# Substitutions in a minibinder against an Actinomycetota nucleotidyltransferase family protein

The target is a nucleotidyltransferase family protein from Actinomycetota, possibly a single domain of it.

Target sequence: MALRLVVDREEIARVCRSRGVKHMRVFGSATGDRFDASRSDVDLLVEFEPGVVDLFDAYFGLKEDLELLFGRQVDLVMADAVRNPYFRAGALATAEELYAA

Starting binder sequence: MPSFSKKEIKEKLEKFIESLKEIRKKKNEKEFKILVKEVKGFFKEVKRDINVNIDFDRVEQALRLVEFLLDNGNGELAYDMLFSMLRKIKSKV

Modelled complex:
Amino acid sequence: MALRLVVDREEIARVCRSRGVKHMRVFGSATGDRFDASRSDVDLLVEFEPGVVDLFDAYFGLKEDLELLFGRQVDLVMADAVRNPYFRAGALATAEELYAA
Amino acid sequence: MPSFSKKEIKEKLEKFIESLKEIRKKKNEKEFKILVKEVKGFFKEVKRDINVNIDFDRVEQALRLVEFLLDNGNGELAYDMLFSMLRKIKSKV
């Protein structure tokens, strides 16, 4: 399933590098036929590099930068924290890679 | 009437940071959850003071993320998020 939202992959990579992102995927409504550009937040599964010093700034700076790029609100889910096997299976089933360091 | 001066806010944030360092050293998740509740309560009290320049929406989002990380077994990331938030807010007050 291809990402339905038009995005600039080079700008995404630039933002991810600057914020210490190791890996980022889009999942949920933004990757499926049910995406409604007028109503949907973009759900992102993100993993930060080990040793990111100011995680609060990295997280909220990344969220802010991506909201500008996507033109809508972004929900960041930290991949390291997801332990629910039902959520992981559903998210991975629709996930599409946007960035890998 | 304001509940806290800027100096009092900085001092309280310093105490939270020191408590967090001790909790991390002891790896005491129960105490960590208690500290998170105390931090939430503190920012709710400060929010009622209209003379404070703190981004409370961002603080509240960060605290929910801390709780989520703790509930999902990622205490080190929860520590890093809370520690960096407290330091950032302290520097801005």
């Amino acid at each position: 399933m291809a990402l339905r939202l038009v995005v600039d992959r080079e700008e995404i990579a630039r933002v991810c590098r600057s914020r210490g992102v190791k890996h980022m995927r889009v999942f949920g409504s933004a990757t499926g036929d049910r995406f409604d550009a007028s109503r949907s937040d973009v759900d992102l599964l993100v993993e930060f590099e080990p040793g990111v010093v100011d995680l609060f700034d990295a997280y909220f700076g990344l969220k802010e930068d991506l909201e500008l790029l996507f033109g809508r609100q972004v929900d960041l889910v930290m991949a390291d924290a997801v332990r629910n096997p039902y959520f992981r299976a559903g998210a991975l089933a629709t996930a599409e890679e946007l960035y890998a360091a | 009437m304001p509940s806290f001066s800027k100096k009092e806010i900085k001092e309280k944030l310093e105490k939270f940071i020191e408590s967090l360092k001790e909790i991390r050293k002891k790896k005491n998740e129960k105490e960590f959850k208690i500290l998170v509740k105390e931090v939430k309560g503190f920012f709710k009290e400060v929010k009622r003071d209209i003379n404070v320049n703190i981004d409370f929406d961002r603080v509240e989002q960060a605290l929910r993320l801390v709780e989520f990380l703790l509930d999902n077994g990622n205490g080190e990331l929860a520590y890093d998020m809370l520690f960096s938030m407290l330091r950032k807010i302290k520097s801005k007050v």

All structures and outcomes here come from a prediction model rather than measurement, and real binding may differ.

## 1. S84R

S84, in the binder's helix 4, sits against target D54 and hydrogen-bonds to the backbone of target F56. In silico, the S84R variant's affinity falls far below that of the starting design, which remains the current lead.

The arginine still touches D54 and F56, but its hydrogen bond goes to the backbone of target V53, and binder N72 loses contact with target R83. A small serine probably fits against this stretch of backbone in a way that a long side chain cannot.

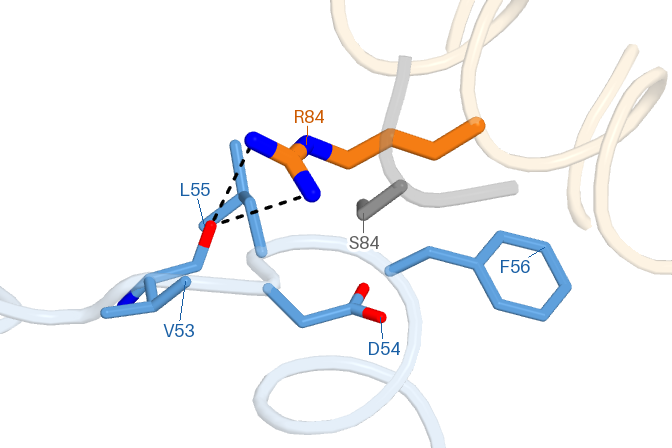
S84R beside target V53, D54, L55 and F56, with the old side chain gray, the new one orange and target residues blue. Dashes in these pictures mark polar contacts in a single prediction; the text goes by what most predictions agree on, which may be fewer bonds.

## 2. R58W + M85L + R87M

Binder R58, in helix 3, lies across target F56 and F60 and forms a salt bridge with E64. In helix 4, binder M85 contacts target F56 and R87 grazes target D54. In this variant, the binder's predicted hold on the target is much weaker, and the current lead stays.

W58 keeps the aromatic contacts without the salt bridge, L85 still meets F56, and M87 has no lasting contact. Binder Q61, L65 and L69 lose target F60, M78 and A81, respectively, while other contacts form. This suggests that helix 3 sits differently, though no single substitution can be blamed.

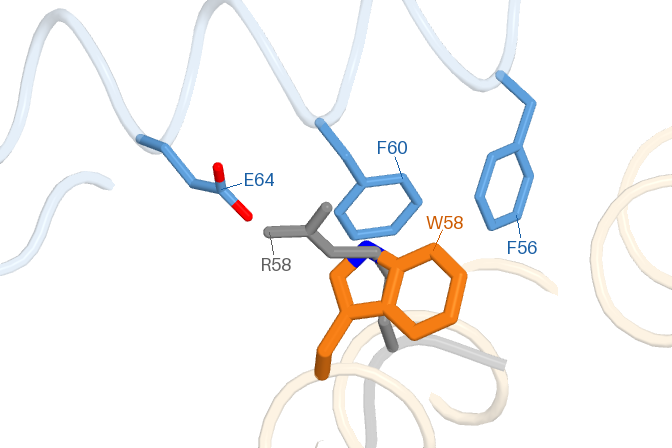
R58W with target F56, F60 and E64.

## 3. R58Y + L69K + N74P

Binder R58 contacts target F56, F60 and E64, while L69, further along helix 3, rests against target A81. Binder N74, in the following loop, hydrogen-bonds to the backbone of target D80. Carrying these substitutions, the binder is predicted to bind far worse than the current lead, and they are dropped.

The model cannot place the binder reliably, so there are no new contacts to interpret. Lysine brings charge to a nonpolar contact, proline restricts the loop and cannot donate a hydrogen bond, and tyrosine cannot form a salt bridge. Any of these could contribute.

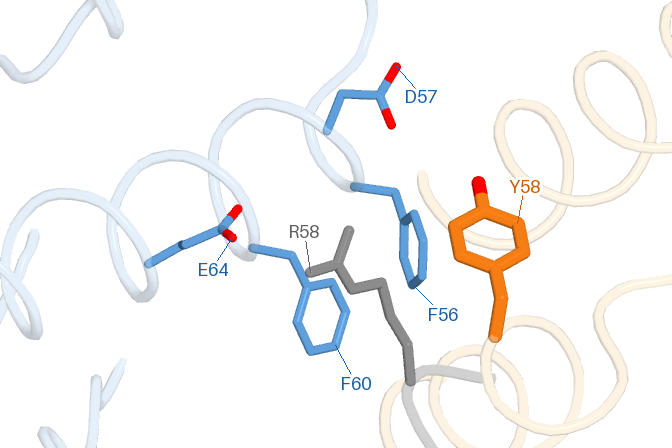
R58Y with target F56, D57, F60 and E64.

## 4. L77I

L77, in the binder's helix 4, touches target M78 and D80. The model suggests that L77I leaves affinity higher than before, and this variant becomes the current lead.

I77 keeps only the D80 contact. Nearby, binder L69 now reaches target D80, and binder N72 trades its backbone hydrogen bond with target R83 for bonds to the backbone of target D80 and V82. Binder A62 loses target F60. Isoleucine branches closer to the main chain than leucine does, which may let its neighbors settle more closely against the target.

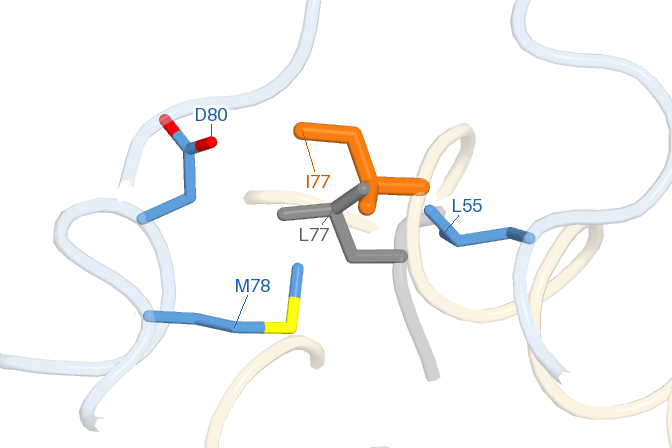
L77I with target L55, M78 and D80.

## 5. Q61H + N72S + M85R

Binder Q61, in helix 3, leans on target F60. Binder N72 hydrogen-bonds to the backbone of target D80 and V82, and binder M85 meets target F56. With these substitutions in place, the binder plausibly binds much worse in the model, so the current lead is kept.

No dependable complex emerges. Arginine in place of a hydrophobic residue beside F56 is a reasonable suspect, but its effect cannot be separated from those of the other substitutions.

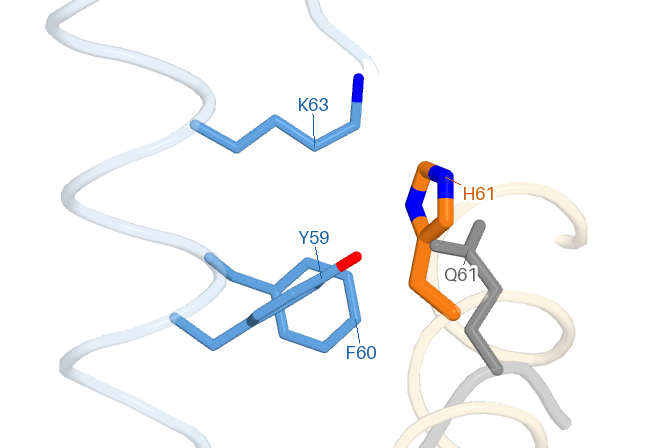
Q61H with target Y59, F60 and K63.

## 6. R58H

Binder R58 covers target F56 and F60 and pairs with target E64. In silico, the R58H variant's affinity is on par with the current lead's, and the substitution is not adopted.

Histidine touches both rings but makes no salt bridge. That bridge therefore appears dispensable, and its loss alone is unlikely to explain variants 2 and 3.

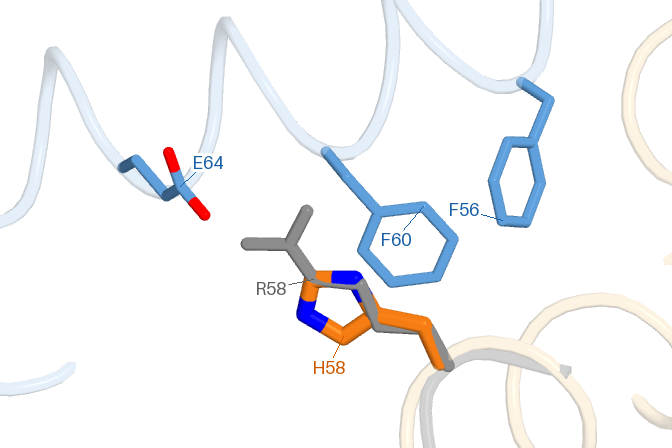
R58H with target F56, F60 and E64.

## 7. L69V

In the current lead, binder L69 contacts target D80 and A81. In the L69V variant, the binder's computed hold on the target is weaker, and leucine stays.

Valine reaches only A81. Binder N72 loses its bonds to target D80 and V82 and returns to the backbone of R83, while binder F68 moves from target A81 to V82. The shorter side chain seems to undo much of the arrangement that came with L77I, suggesting that this position needs leucine's reach.

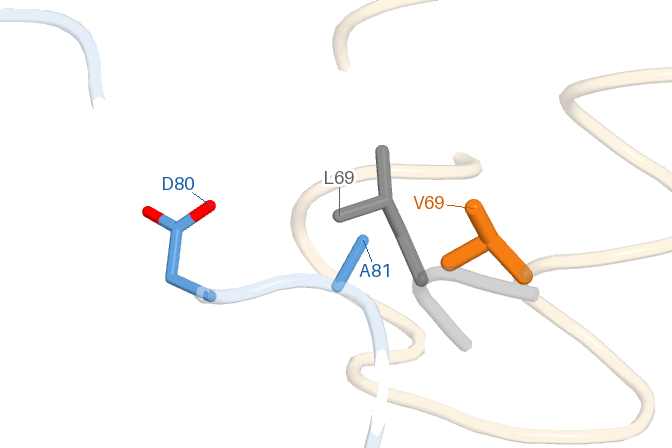
L69V with target D80 and A81.

## 8. A62P + F68M + L69M

All of these positions lie in the binder's helix 3. A62 touches target F56, F68 touches target A81, and L69 touches target D80 and A81. Carrying the substitutions, the binder is expected to bind far worse than the current lead, which is retained.

P62 contacts F56 and F60, M68 keeps A81, and M69 exchanges D80 for target M78. Binder L65 loses M78, and the hydrogen bonds from binder N72 to target V82 and from binder S84 to target F56 disappear. Proline within a helix could cause such widespread shifts, although the methionines may share responsibility.

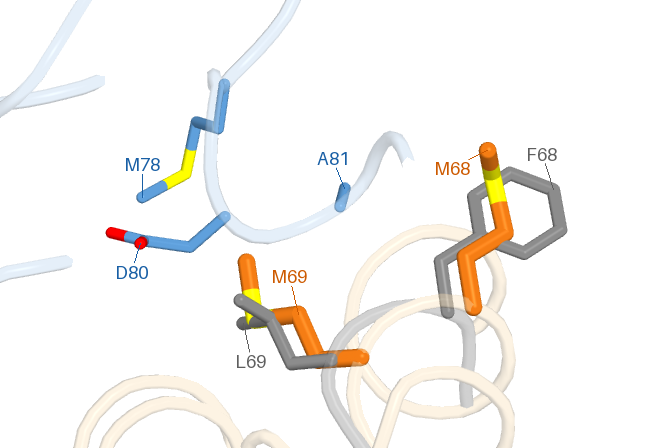
L69M and F68M with target M78, D80 and A81.

## 9. D71E

Binder D71, near the end of helix 3, hydrogen-bonds through its backbone to target R83. The model suggests that D71E leaves affinity where it was, and the current lead is unchanged.

Glutamate keeps the negative charge but only brushes R83. The original bond probably contributes little.

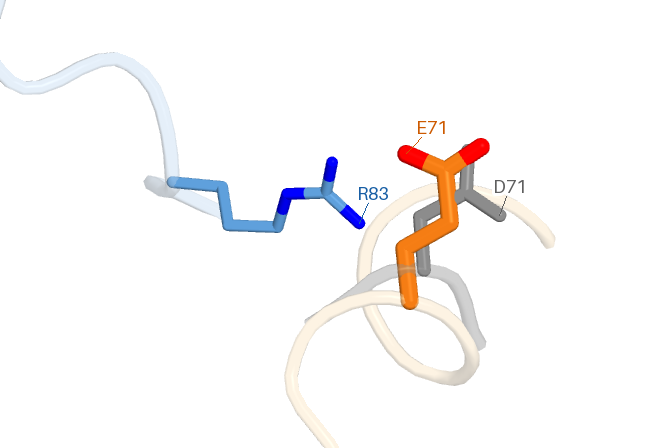
D71E with target R83.

## 10. A62D + D71P + I77V

Binder A62 lies against target F56, the backbone of binder D71 bonds to target R83, and binder I77 contacts target D80. With these substitutions in place, the binder is predicted to bind far worse, and none is carried forward.

The model finds no trustworthy binding arrangement. Aspartate puts a charge against an aromatic ring, and proline may distort the end of helix 3. Both are plausible causes, but neither is tested alone.

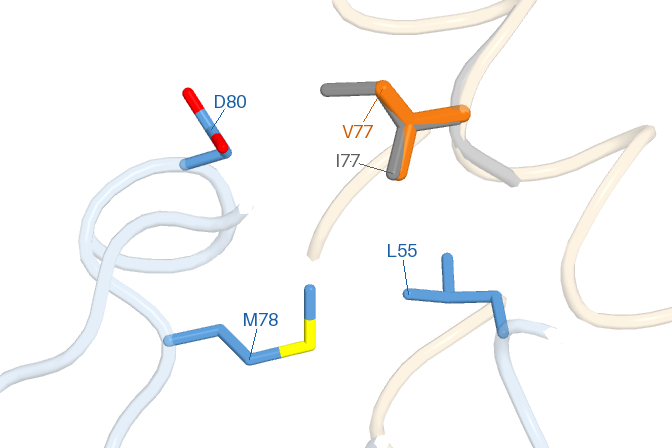
I77V with target L55, M78 and D80, with the variant superimposed on the earlier design's pose.

## 11. S5N + F68D + D80N

Binder S5 lies in a loop with no consistent target contact. Binder F68 touches target A81, and binder D80, in helix 4, rests against target L55. In silico, this variant's affinity improves over the current lead's, and it becomes the new lead with all its substitutions.

N5 stays off the interface and D68 still touches A81. N80 keeps the L55 contact and adds hydrogen bonds to the backbone of target V52 and L55. Unlike aspartate, asparagine can donate hydrogen bonds, and it removes a negative charge near target D54. This makes D80N an appealing explanation, though no variant isolates it.

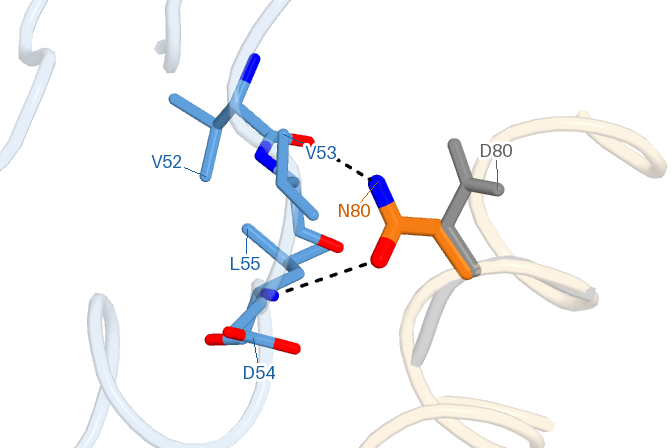
D80N with target V52, V53, D54 and L55.

## 12. N74E

Binder N74 hydrogen-bonds from its loop to the backbone of target D80. In the N74E variant, the binder's modelled hold on the target is essentially unchanged, and asparagine is kept.

Glutamate loses the bond and sits against target D80, bringing like charges together. The contacts do not explain why this costs so little.

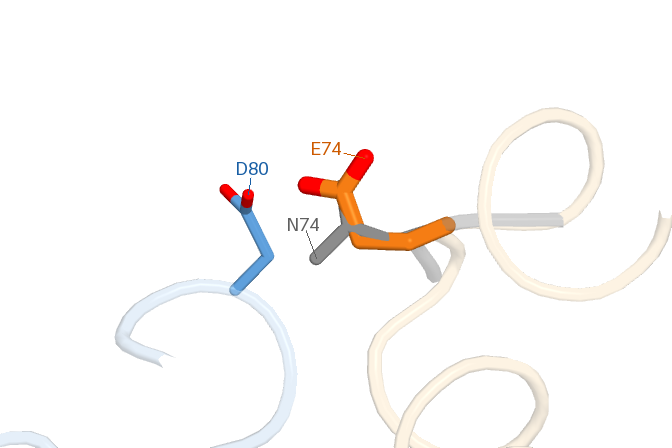
N74E with target D80.

## 13. K88H

Binder K88, in helix 4, contacts target F56 and forms a salt bridge with target D57. Carrying K88H, the binder is predicted to bind like the current lead, which stays in place.

Histidine keeps the F56 contact and hydrogen-bonds to D57, and binder S84 gains contact with F56. A polar partner for D57 may be enough here, without a full positive charge.

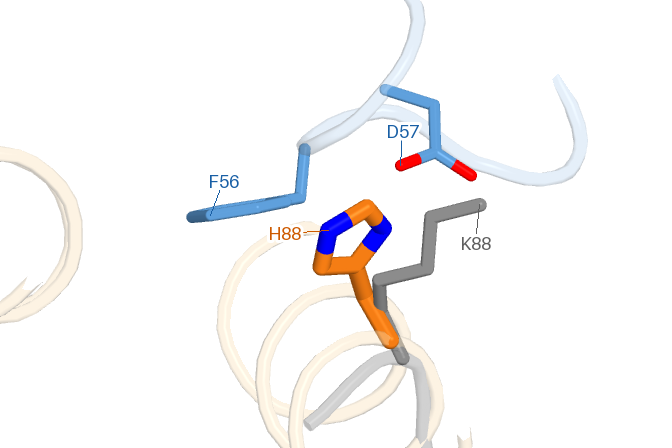
K88H with target F56 and D57.

## 14. Q61I

Binder Q61 rests on target F60. The model suggests that Q61I leaves affinity about where it was, so it is not taken up.

Isoleucine touches target Y59 as well as F60. The extra nonpolar contact brings no evident benefit, perhaps because this position lies at the rim of the aromatic patch.

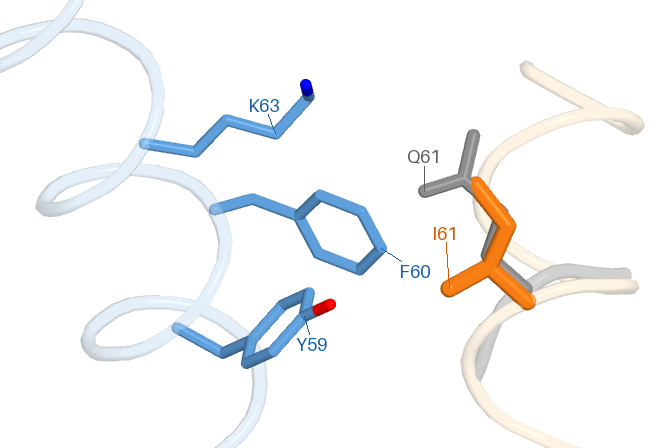
Q61I with target Y59, F60 and K63.

## 15. S3T + L65I + K90R

Binder L65, in helix 3, contacts target Y59 and M78. Binder S3, in a loop, and K90, in helix 4, do not engage the target. With these substitutions in place, the binder plausibly binds about the same in the model, and the current lead stands.

I65 keeps Y59 but loses M78, while T3 and R90 remain off the interface. Binder N80 loses its bond to target L55 and gains contact with V53. A similar-sized hydrophobic residue seems acceptable at position 65.

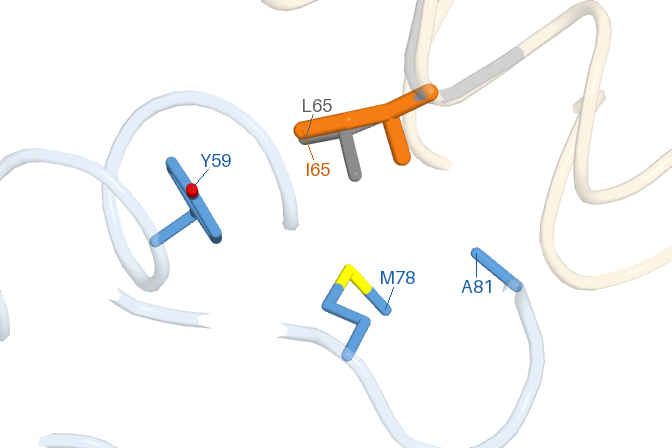
L65I with target Y59, M78 and A81.

## 16. E14Q + L65I + N72A

Binder E14, in helix 1, has no regular target partner, and binder L65 meets target Y59 and M78. Binder N72 touches target R83 and bonds to the backbone of target D80 and V82. In silico, this variant's affinity matches that of the current lead, which is kept.

Q14 stays clear of the target, I65 again keeps only Y59, and A72 touches target A81. The N72 hydrogen bonds thus appear expendable in this setting. Their presence in variant 4 and absence in variant 7 may reflect how the binder sits rather than cause those outcomes.

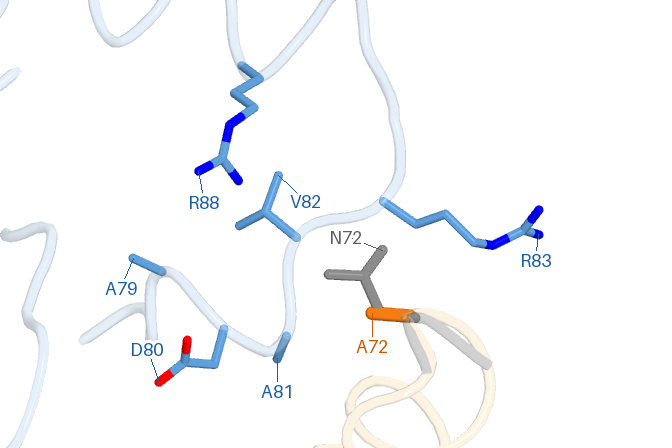
N72A with target A79, D80, A81, V82, R83 and R88.

## 17. Q61M + L65V + M85D

Binder Q61 contacts target F60, binder L65 contacts target Y59 and M78, and binder M85 contacts target F56. In this variant, the binder's predicted hold on the target is far weaker, and the substitutions are discarded.

The binder's placement is too uncertain to read contacts from. Aspartate beside F56 and a smaller residue at position 65 could each erode the hydrophobic interface. As in variants 2 and 5, M85 changes alongside other residues, so its role remains an inference.

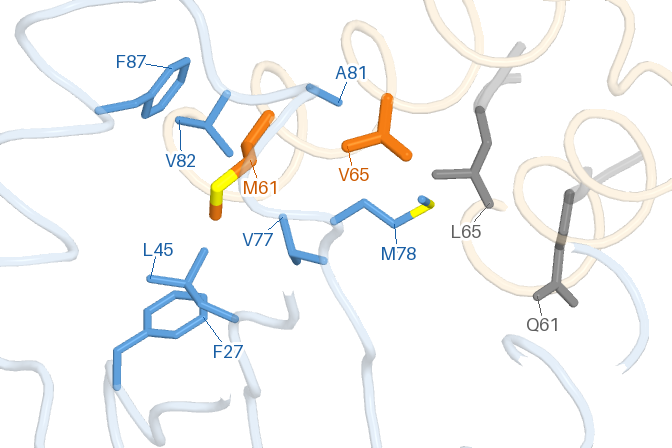
L65V and Q61M with target F27, L45, V77, M78, A81, V82 and F87.

## 18. R24H

Binder R24, in helix 1, makes no sustained contact with the target. Carrying R24H, the binder is expected to bind like the current lead, and arginine stays.

Histidine is also away from the interface, which likely explains the lack of effect.

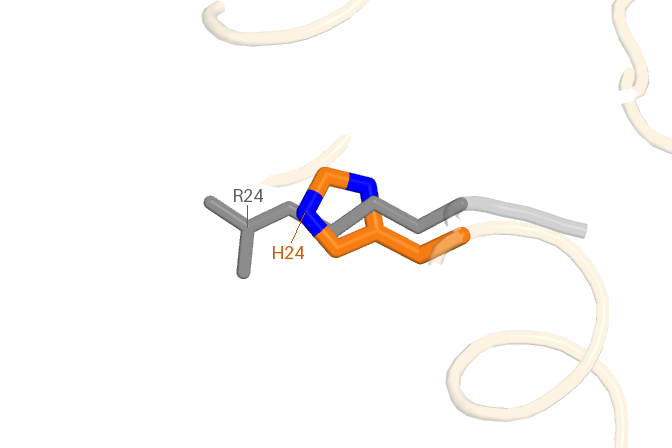
R24H, with no target residue near enough to be drawn.

## 19. I17M + R58H + I77V

Binder I17, in helix 1, is off the interface. In the current lead, binder R58 touches target F60 and pairs with E64, and binder I77 contacts target D80. The model suggests that these substitutions leave affinity where it was, and they are not adopted.

M17 makes no lasting target contact, H58 touches target F56 and F60, and V77 only skims target L55, M78 and D80. Binder R87 gains a salt bridge with target D54, while binder S84 loses a bond to the backbone of target L55. Valine, branched like isoleucine, seems tolerable at position 77, which points toward A62D or D71P as the problem in variant 10.

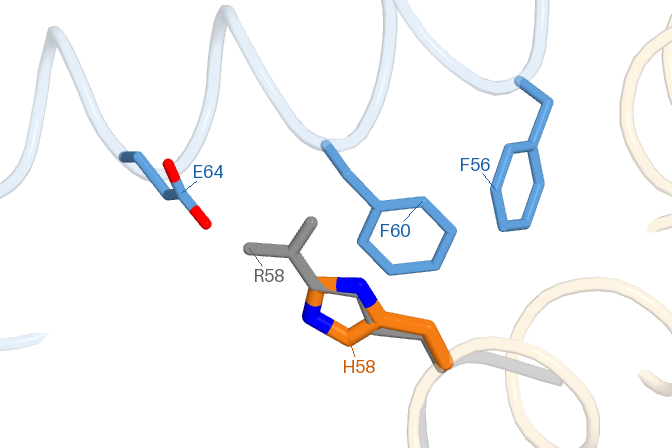
R58H with target F56, F60 and E64.

## The best design

Variant 11 is the best overall, carrying S5N + F68D + L77I + D80N relative to the start. It is predicted to bind far better than the starting design, and its interface is modelled with confidence.

Final binder sequence: MPSFNKKEIKEKLEKFIESLKEIRKKKNEKEFKILVKEVKGFFKEVKRDINVNIDFDRVEQALRLVEDLLDNGNGEIAYNMLFSMLRKIKSKV

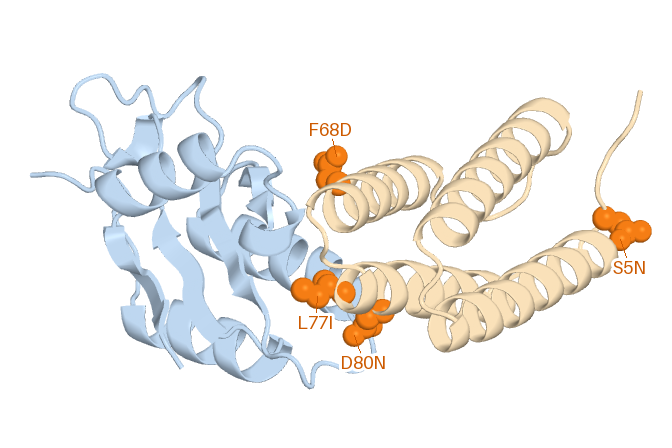
The final complex, with the target pale blue, the binder pale orange and side chains that differ from the start shown as orange spheres.

## What the predictions favor against this target

The predictions favor a nonpolar face on binder helices 3 and 4 that covers target L55, F56, Y59, F60 and M78. Binder A62, L65, M81 and M85 supply it, with isoleucine also acceptable at 65. Every variant that changes A62 or M85 fares much worse in the model, though always with other substitutions present, and M81 is untested.

Against target D80 and A81, the model prefers leucine to valine at binder position 69 and isoleucine to leucine at 77. Along the backbone from target V52 to F56, it favors compact hydrogen-bonding side chains: serine at binder position 84 and, on less direct evidence, asparagine at 80.

Binder positions 58, 61, 71, 72, 74 and 88 each accept an alternative with little predicted change, even when a salt bridge or hydrogen bond is lost. The clearest things to avoid are a long side chain such as arginine at 84 and a shortened one at 69. The combined variants also argue, less directly, against charges facing target F56 and against prolines in helix 3 or the loop after it.